# Designing a minibinder against a gene transfer agent protein

A tryptophan, with its broad indole ring and hydrogen-bond-donating NH, sits in a loop beside a methionine-bearing helix in our target, a gene transfer agent protein from Hyphomicrobiales. The binder is a helical minibinder of 94 residues.

Target sequence: MARDASIGPLSWADGKYTFRLGWGELALLQEATDCGPYFLLERLGGKHWRIGDISSTIRLALIGGGAEPAKALSLVEAYVESRPPMENVMLAYAIVSAGVQGAPDEPLKKPRARRRAKSSTVSQTESGASA

Starting binder: NLKEDQLEIIRYLILILKKLFKKALKLAKKFKKKKFDDVYKKVKKKFKKFKDFILYFMPFNGFSEEEIKEFEKEFKEVDDKLDKEYEKIKKESQ

Predicted starting complex, target first:
């Protein structure tokens, strides 16, 4: 069930979030990182990334996934910029990869395990309350 | 916790990479058989680099030795499926 570049909802930081780089977000990311999105993907995977590559990707993808800009900025400050960059490189790579190359065609869950994941909607409710 | 968050991210990365490799193999199907084999070798090399990338970051994200071995097993399953897809497409091409 692929969507046009969306990743999530997935557990991150203090809740569950959707990350999406649409064309508008990709254009802003290109400006913020001073490189094309595919080159950014190569940087992230090649371990010569800049810290701004990580933070801008996550911030803009949160916005593209539906977060309010002020909330996205707050999340990045609290969970990206105040923590070791290594904790969020894999997330940034996944976000740009999906934005450039398309989201996966198949879901993460297994049928049996997903019965318990029905309550993940409740977790989303709690993380959304701060808006 | 942090490990559960990172496991979901790793699972997404595996799925994205799997999609990418399938697309690359389908595109290579348009080439002659010889170029198809060359593309496959490049795809496998990139898949190994991706595995090494994940393995490098996993200890920094709180994964135990046992969890890393489980990832390697899951990665091997995906790698085996890529080999099967390669053989399938190879049989379908001239």
């Amino acid at each position: 069930m692929a969507r046009d570049a969306s990743i999530g909802p997935l557990s991150w930081a203090d809740g569950k979030y959707t990350f999406r780089l649409g064309w508008g977000e990709l254009a802003l990311l290109q400006e913020a990182t001073d490189c094309g999105p595919y080159f950014l993907l190569e940087r992230l995977g090649g371990k010569h990334w800049r810290i701004g590559d990580i933070s801008s990707t996550i911030r803009l993808a949160l916005i593209g996934g539906g977060a309010e800009p002020a909330k996205a900025l707050s999340l990045v400050e609290a969970y990206v910029e105040s923590r070791p960059p290594m904790e969020n490189v894999m997330l940034a790579y996944a976000i740009v990869s999906a934005g450039v190359q398309g989201a996966p065609d198949e879901p993460l869950k297994k049928p049996r395990a997903r019965r318990r994941a029905k309550s993940s909607t409740v977790s989303q409710t709690e993380s959304g309350a701060s808006a | 916790n942090l490990k559960e968050d990172q496991l979901e991210i790793i699972r997404y990365l595996i799925l994205i990479l799997k999609k990418l490799f399938k697309k690359a193999l389908k595109l290579a199907k348009k080439f002659k058989k010889k170029k198809f084999d060359d593309v496959y070798k490049k795809v496998k090399k990139k898949f190994k680099k991706f595995k090494d990338f994940i393995l490098y970051f996993m200890p920094f994200n709180g994964f135990s030795e046992e969890e890393i071995k489980e990832f390697e097993k899951e990665f091997k399953e995906v790698d085996d499926k890529l080999d099967k897809e390669y053989e399938k497409i190879k049989k379908e091409s001239q």

Every structure and every statement about binding here comes from computation, not measurement. Each round mutates the template, the best design so far, and is compared with it. Mutations always belong to the binder.

## Round 1: Q6V, I16L, K19L

With Q6V, I16L and K19L, predicted binding is essentially unchanged. These helix 1 mutations trade two polar side chains for hydrophobic ones and reshape a third. The binder cannot be placed reliably on the target before or after, so there are no contacts to interpret. The starting design remains the template.

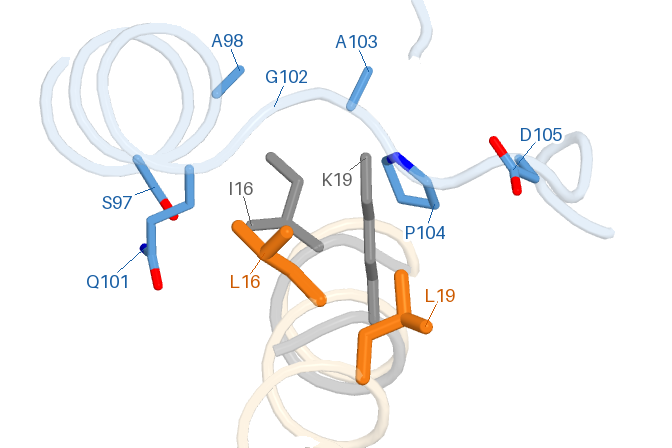
I16L and K19L near target S97, A98 and Q101 to D105, with old side chains gray, new ones orange and target residues blue. These views use one predicted model apiece and draw its polar contacts as dashes; the text counts only contacts that most of the models share.

## Round 2: L55I, E77K

Predicted affinity rises with L55I in helix 2 and E77K in helix 3. The binder now has a credible pose, yet neither new residue steadily touches the target. The effect may be indirect, through helix packing or surface charge, but the contacts do not explain it. Both mutations enter the template.

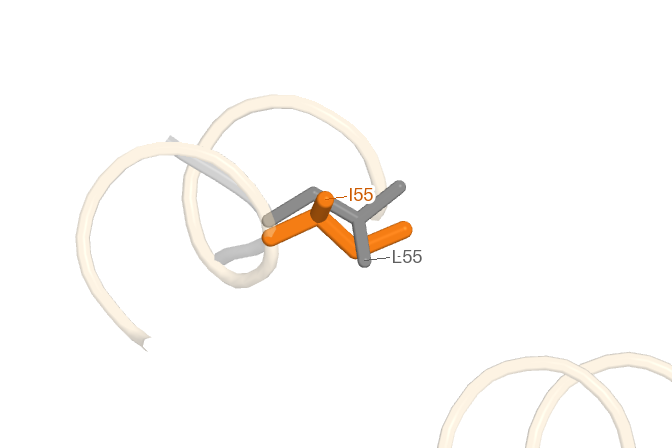
L55I, with the old binder laid onto the new pose and no target residue close enough to draw.

## Round 3: E8K, F57W, F60Y

Together, E8K, F57W and F60Y are predicted to be damaging. In the template, binder E8 in helix 1 rests on target L10. In helix 2, F57 lies against target M86, V89 and M90, and F60 against target M86. After one charge is reversed and both rings are enlarged, the pose is no longer reliable. No single mutation can be blamed, and none is kept.

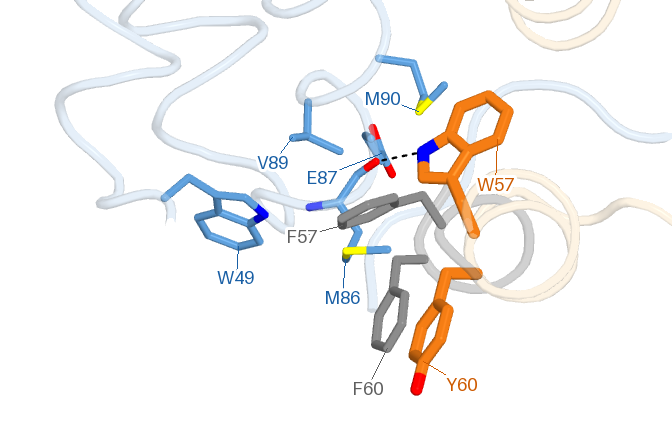
F57W and F60Y with target W49, M86, E87, V89 and M90.

## Round 4: F57Y

F57Y makes predicted binding much stronger. The ring keeps its contacts with target M86, V89 and M90 and adds a hydrogen bond to target W49. The pose shifts, bringing binder Y12 onto target P104 and binder N61 onto target E87.

This mutation comes alone, so it earns the credit. Tyrosine probably suits the spot because it preserves the hydrophobic packing while offering a hydroxyl to the indole NH. Y57 joins the template.

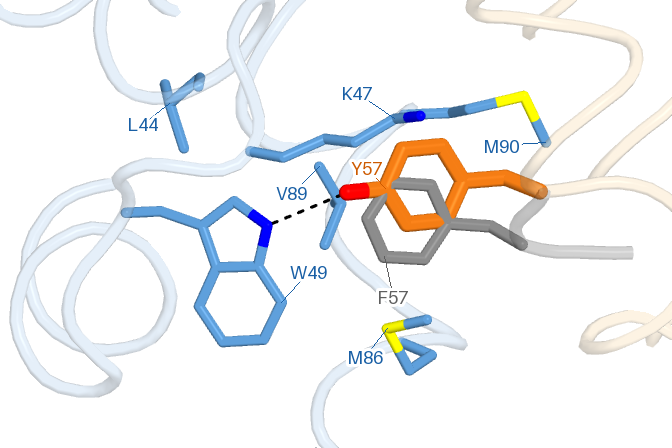
F57Y with target L44, K47, W49, M86, V89 and M90.

## Round 5: N61F

Predicted affinity falls with N61F in helix 2. The asparagine lies against target E87; the phenylalanine keeps that contact and reaches target M90. As the pose shifts, binder Y12 hydrogen-bonds to the backbone of target G8, and binder I16 meets target S97 and A98. Added contacts are no guarantee of improvement: perhaps a bulky nonpolar ring is a poor neighbor for a carboxylate. N61 stays.

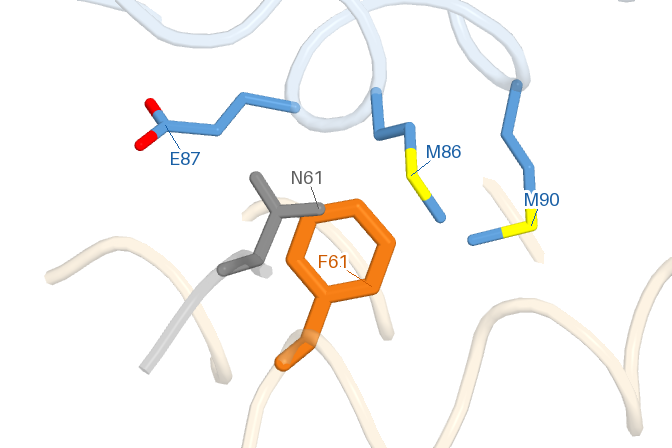
N61F with target M86, E87 and M90.

## Round 6: L13D, E74K

The pair L13D and E74K is predicted to be tolerated. In helix 1, the aspartate retains leucine's contacts with target Y93 and A94 and hydrogen-bonds to target S97, which may offset the cost of putting a charge there. Position 74, in helix 3, stays off the interface. In the shifted pose, binder I16 touches target S97 and A98, and binder K46 hydrogen-bonds to target Y38. Without a clear gain, the template stands.

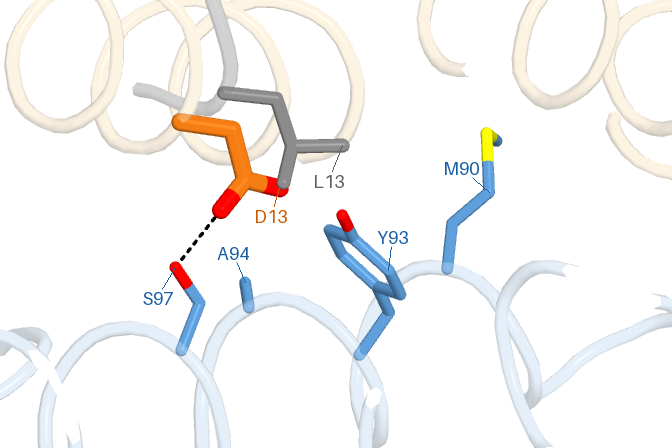
L13D with target M90, Y93, A94 and S97.

## Round 7: L13Y, Y57H

Predicted binding is far weaker with L13Y and Y57H. Binder H57 still lies against target M86, V89 and M90 but lacks the hydrogen bond to target W49. Binder Y13 keeps target Y93 and A94 and hydrogen-bonds to the backbone of target M90 and A94. The pose moves: binder D5 gains target W12 and A13, while binder I16 loses target P104.

Given round 4, the missing bond to W49 is a likely cause, though the bulk of Y13 may contribute. Both mutations are dropped.

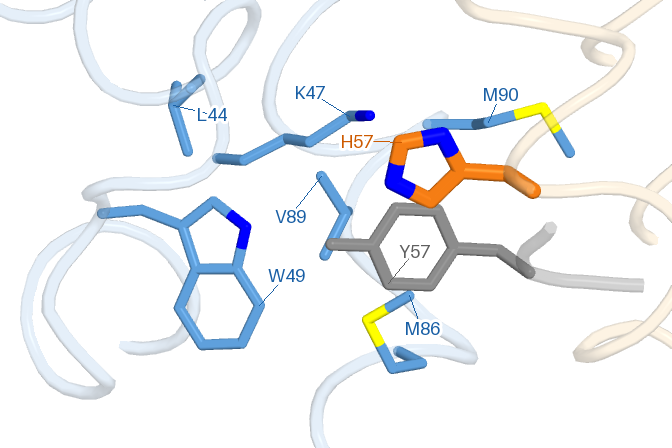
Y57H with target L44, K47, W49, M86, V89 and M90.

## Round 8: K46E, Y56M

K46E and Y56M, both in helix 2, lower predicted affinity. Position 46 has no steady target contact with either charge. Binder Y56 spans target K47 and M86, whereas methionine touches only K47. The pose shifts, and binder E8 gains a hydrogen bond to the backbone of target S11. Losing the ring against M86 may be the cost, although the charge reversal cannot be excluded. Neither is retained.

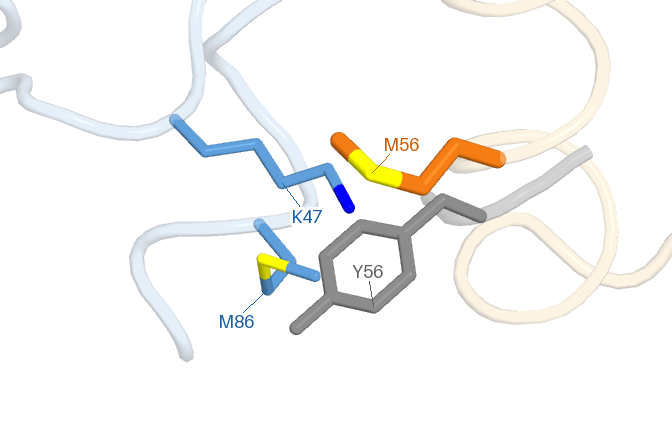
Y56M with target K47 and M86.

## Round 9: Y12T, L20Y

In helix 1, Y12T with L20Y is predicted to be advantageous. Binder Y12 touches target I7 and P104; the smaller threonine keeps only I7. Binder L20 has no steady partner, and its replacement merely grazes target Q101. The pose shifts, and binder E8 hydrogen-bonds to the backbone of target S11.

A smaller residue may let the helix settle better, but that E8 bond also appears in round 8, so it is not sufficient. Both mutations carry forward.

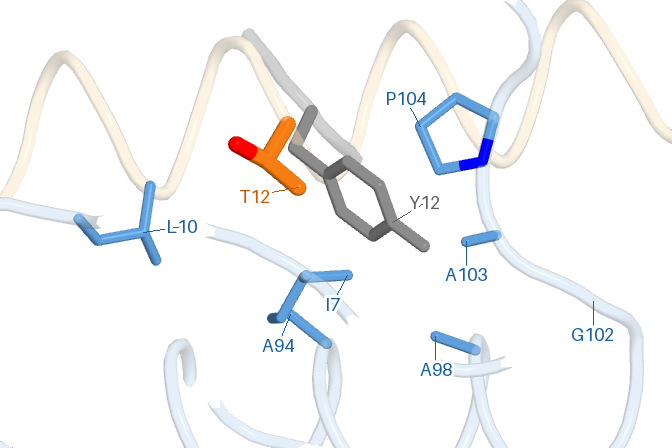
Y12T with target I7, L10, A94, A98 and G102 to P104.

## Round 10: E4D, D5Q, F47T

Predicted binding is stronger with E4D, D5Q and F47T. Binder D5, early in helix 1, touches target S11. The longer, neutral glutamine also reaches target W12 and hydrogen-bonds to the backbone of target A13. Elsewhere, binder L13 gains target M90 and binder I16 gains target A94.

Positions 4 and 47 make no steady target contact before or after, so Q5 is the likeliest contributor, though it is not isolated. All three enter the template.

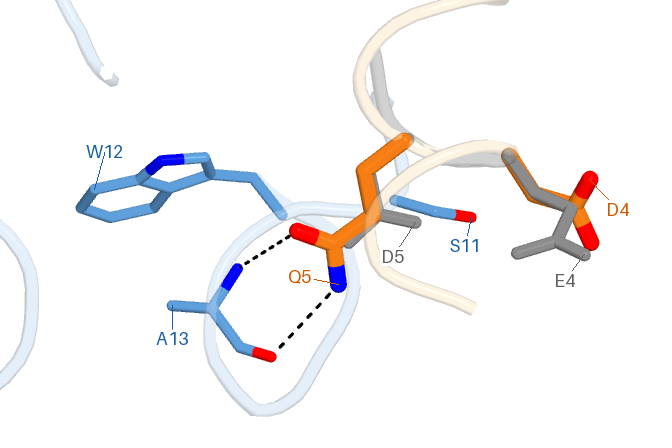
D5Q and E4D with target S11, W12 and A13.

## Round 11: L13I, L15A

With L13I and L15A in helix 1, predicted affinity falls. Isoleucine retains leucine's contacts with target M90, Y93 and A94. Alanine still touches target P104, though it has less surface to offer. Nearby, binder I16 trades target A94 for A98. Either mutation could be responsible, and the template is unchanged.

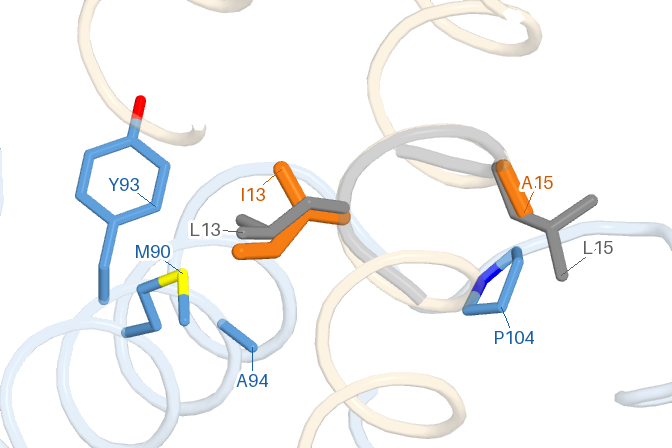
L13I and L15A with target M90, Y93, A94 and P104, the old binder laid onto the new pose.

## Round 12: L13I, K19G

L13I combined with K19G is predicted to be damaging. Position 13 keeps its partners, but binder I16 again loses target A94. Binder K19 hydrogen-bonds to the backbone of target A103 and lies against the acidic target D105. Glycine gives up both contacts and also tends to destabilize helices. This variant is discarded.

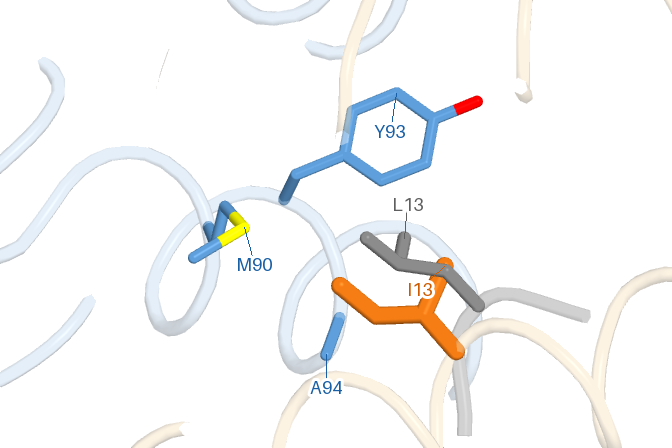
L13I with target M90, Y93 and A94.

## Round 13: N1S, L13I

N1S and L13I weaken predicted binding. The binder's first residue, in a loop, stays clear of the target. The pose shifts, binder I13 keeps target Y93 and A94 but loses M90, and binder I16 moves from target A94 to A98.

Every L13I variant fares worse and loses the contact between I16 and A94. This suggests that isoleucine, branching close to the backbone, disturbs the local fit, although it never appears alone. L13 stays.

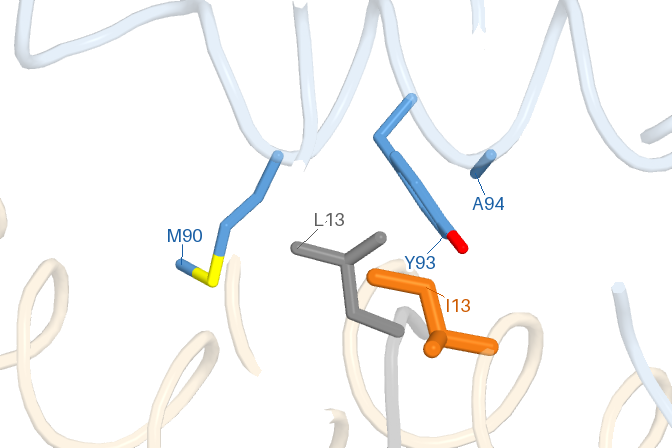
L13I beside target M90, Y93 and A94.

## Round 14: R11Y, F50V

Predicted affinity holds about level with R11Y and F50V. In helix 1, R11 only brushes target L108, while tyrosine rests on target L108 and P111. In helix 2, shrinking F50 to valine nearly removes its contact with target Y93. Binder I16 gains target A98, and binder L13 loses target M90. Gains and losses may cancel, and the template stands.

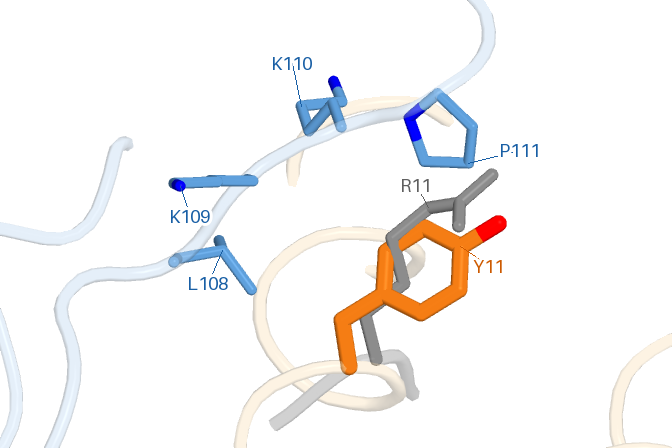
R11Y with target L108, K109, K110 and P111.

## Round 15: K46Y, E67T

Predicted binding is weaker with K46Y and E67T. Binder K46 has only a glancing contact with target Q101, whereas tyrosine hydrogen-bonds to target Y93. Position 67, in helix 3, remains off the interface. These contacts do not account for the decline, and neither mutation is kept.

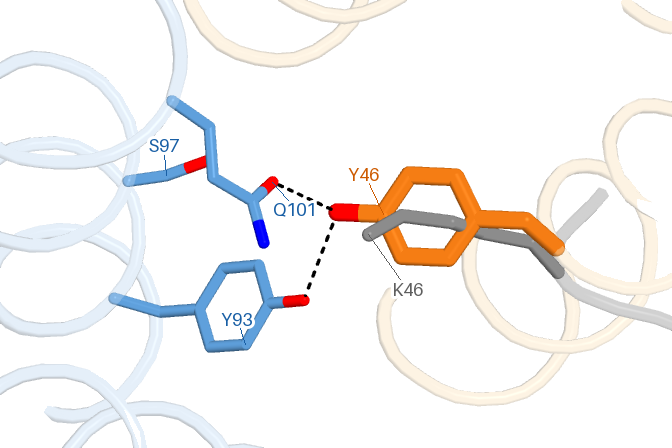
K46Y with target Y93, S97 and Q101.

## Round 16: K19Y, K23E

K19Y and K23E, in helix 1, are predicted to be tolerated. Tyrosine gives up lysine's backbone hydrogen bond to target A103 and its contact with target D105, lying instead along target G102, A103 and P104. Position 23 loses a faint contact with target Q101. Ring packing may substitute for the polar interactions, but the template is not replaced.

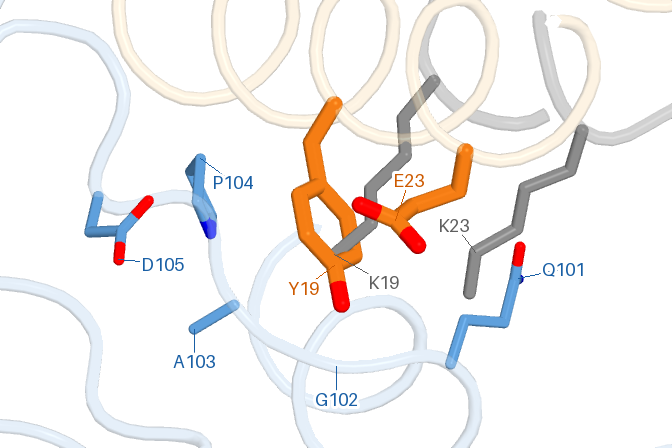
K19Y and K23E with target Q101, G102, A103, P104 and D105.

## What this target wants

The best design is that of round 10, carrying E4D, D5Q, Y12T, L20Y, F47T, L55I, F57Y and E77K. Its modelled interface is confident, and its predicted binding is far stronger than at the start.

Final binder: NLKDQQLEIIRTLILILKKYFKKALKLAKKFKKKKFDDVYKKVKKKTKKFKDFIIYYMPFNGFSEEEIKEFEKEFKKVDDKLDKEYEKIKKESQ

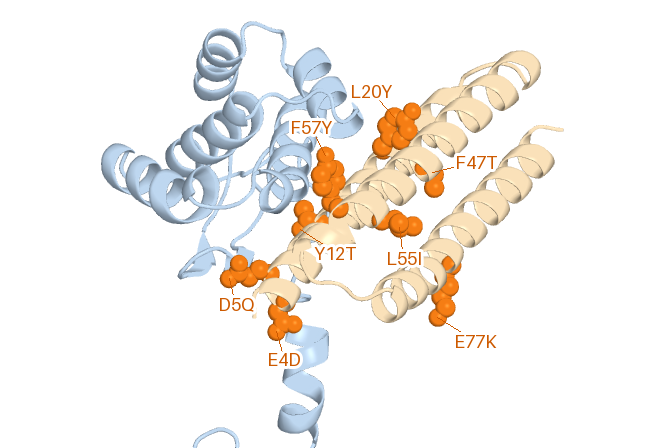
The whole final complex, with the target pale blue, the binder pale orange and side chains that differ from the start as orange spheres.

The predictions favor hydrophobic cover for the target helix bearing M86, V89, M90, Y93 and A94. Binder I9, I10, L13 and I16 supply it from helix 1, and F50, F53, I54, Y56, Y57 and F60 from helix 2, though several are never varied. The clearest preference is tyrosine at 57, which combines packing with a hydrogen bond to target W49.

Around this core, the favored design has polar side chains: Q5 and E8 along target S11 to A13, and Q6 and N61 at target E87. A small T12 meets target I7. The target loop around P104 takes binder L15, I16 and K19, with tyrosine apparently an acceptable alternative at 19.

The predictions argue against phenylalanine at 61 and probably isoleucine at 13. On evidence from combined mutations only, they also discourage replacing Y57 with histidine, removing the ring at 56, or cutting positions 15 and 19 down to alanine and glycine.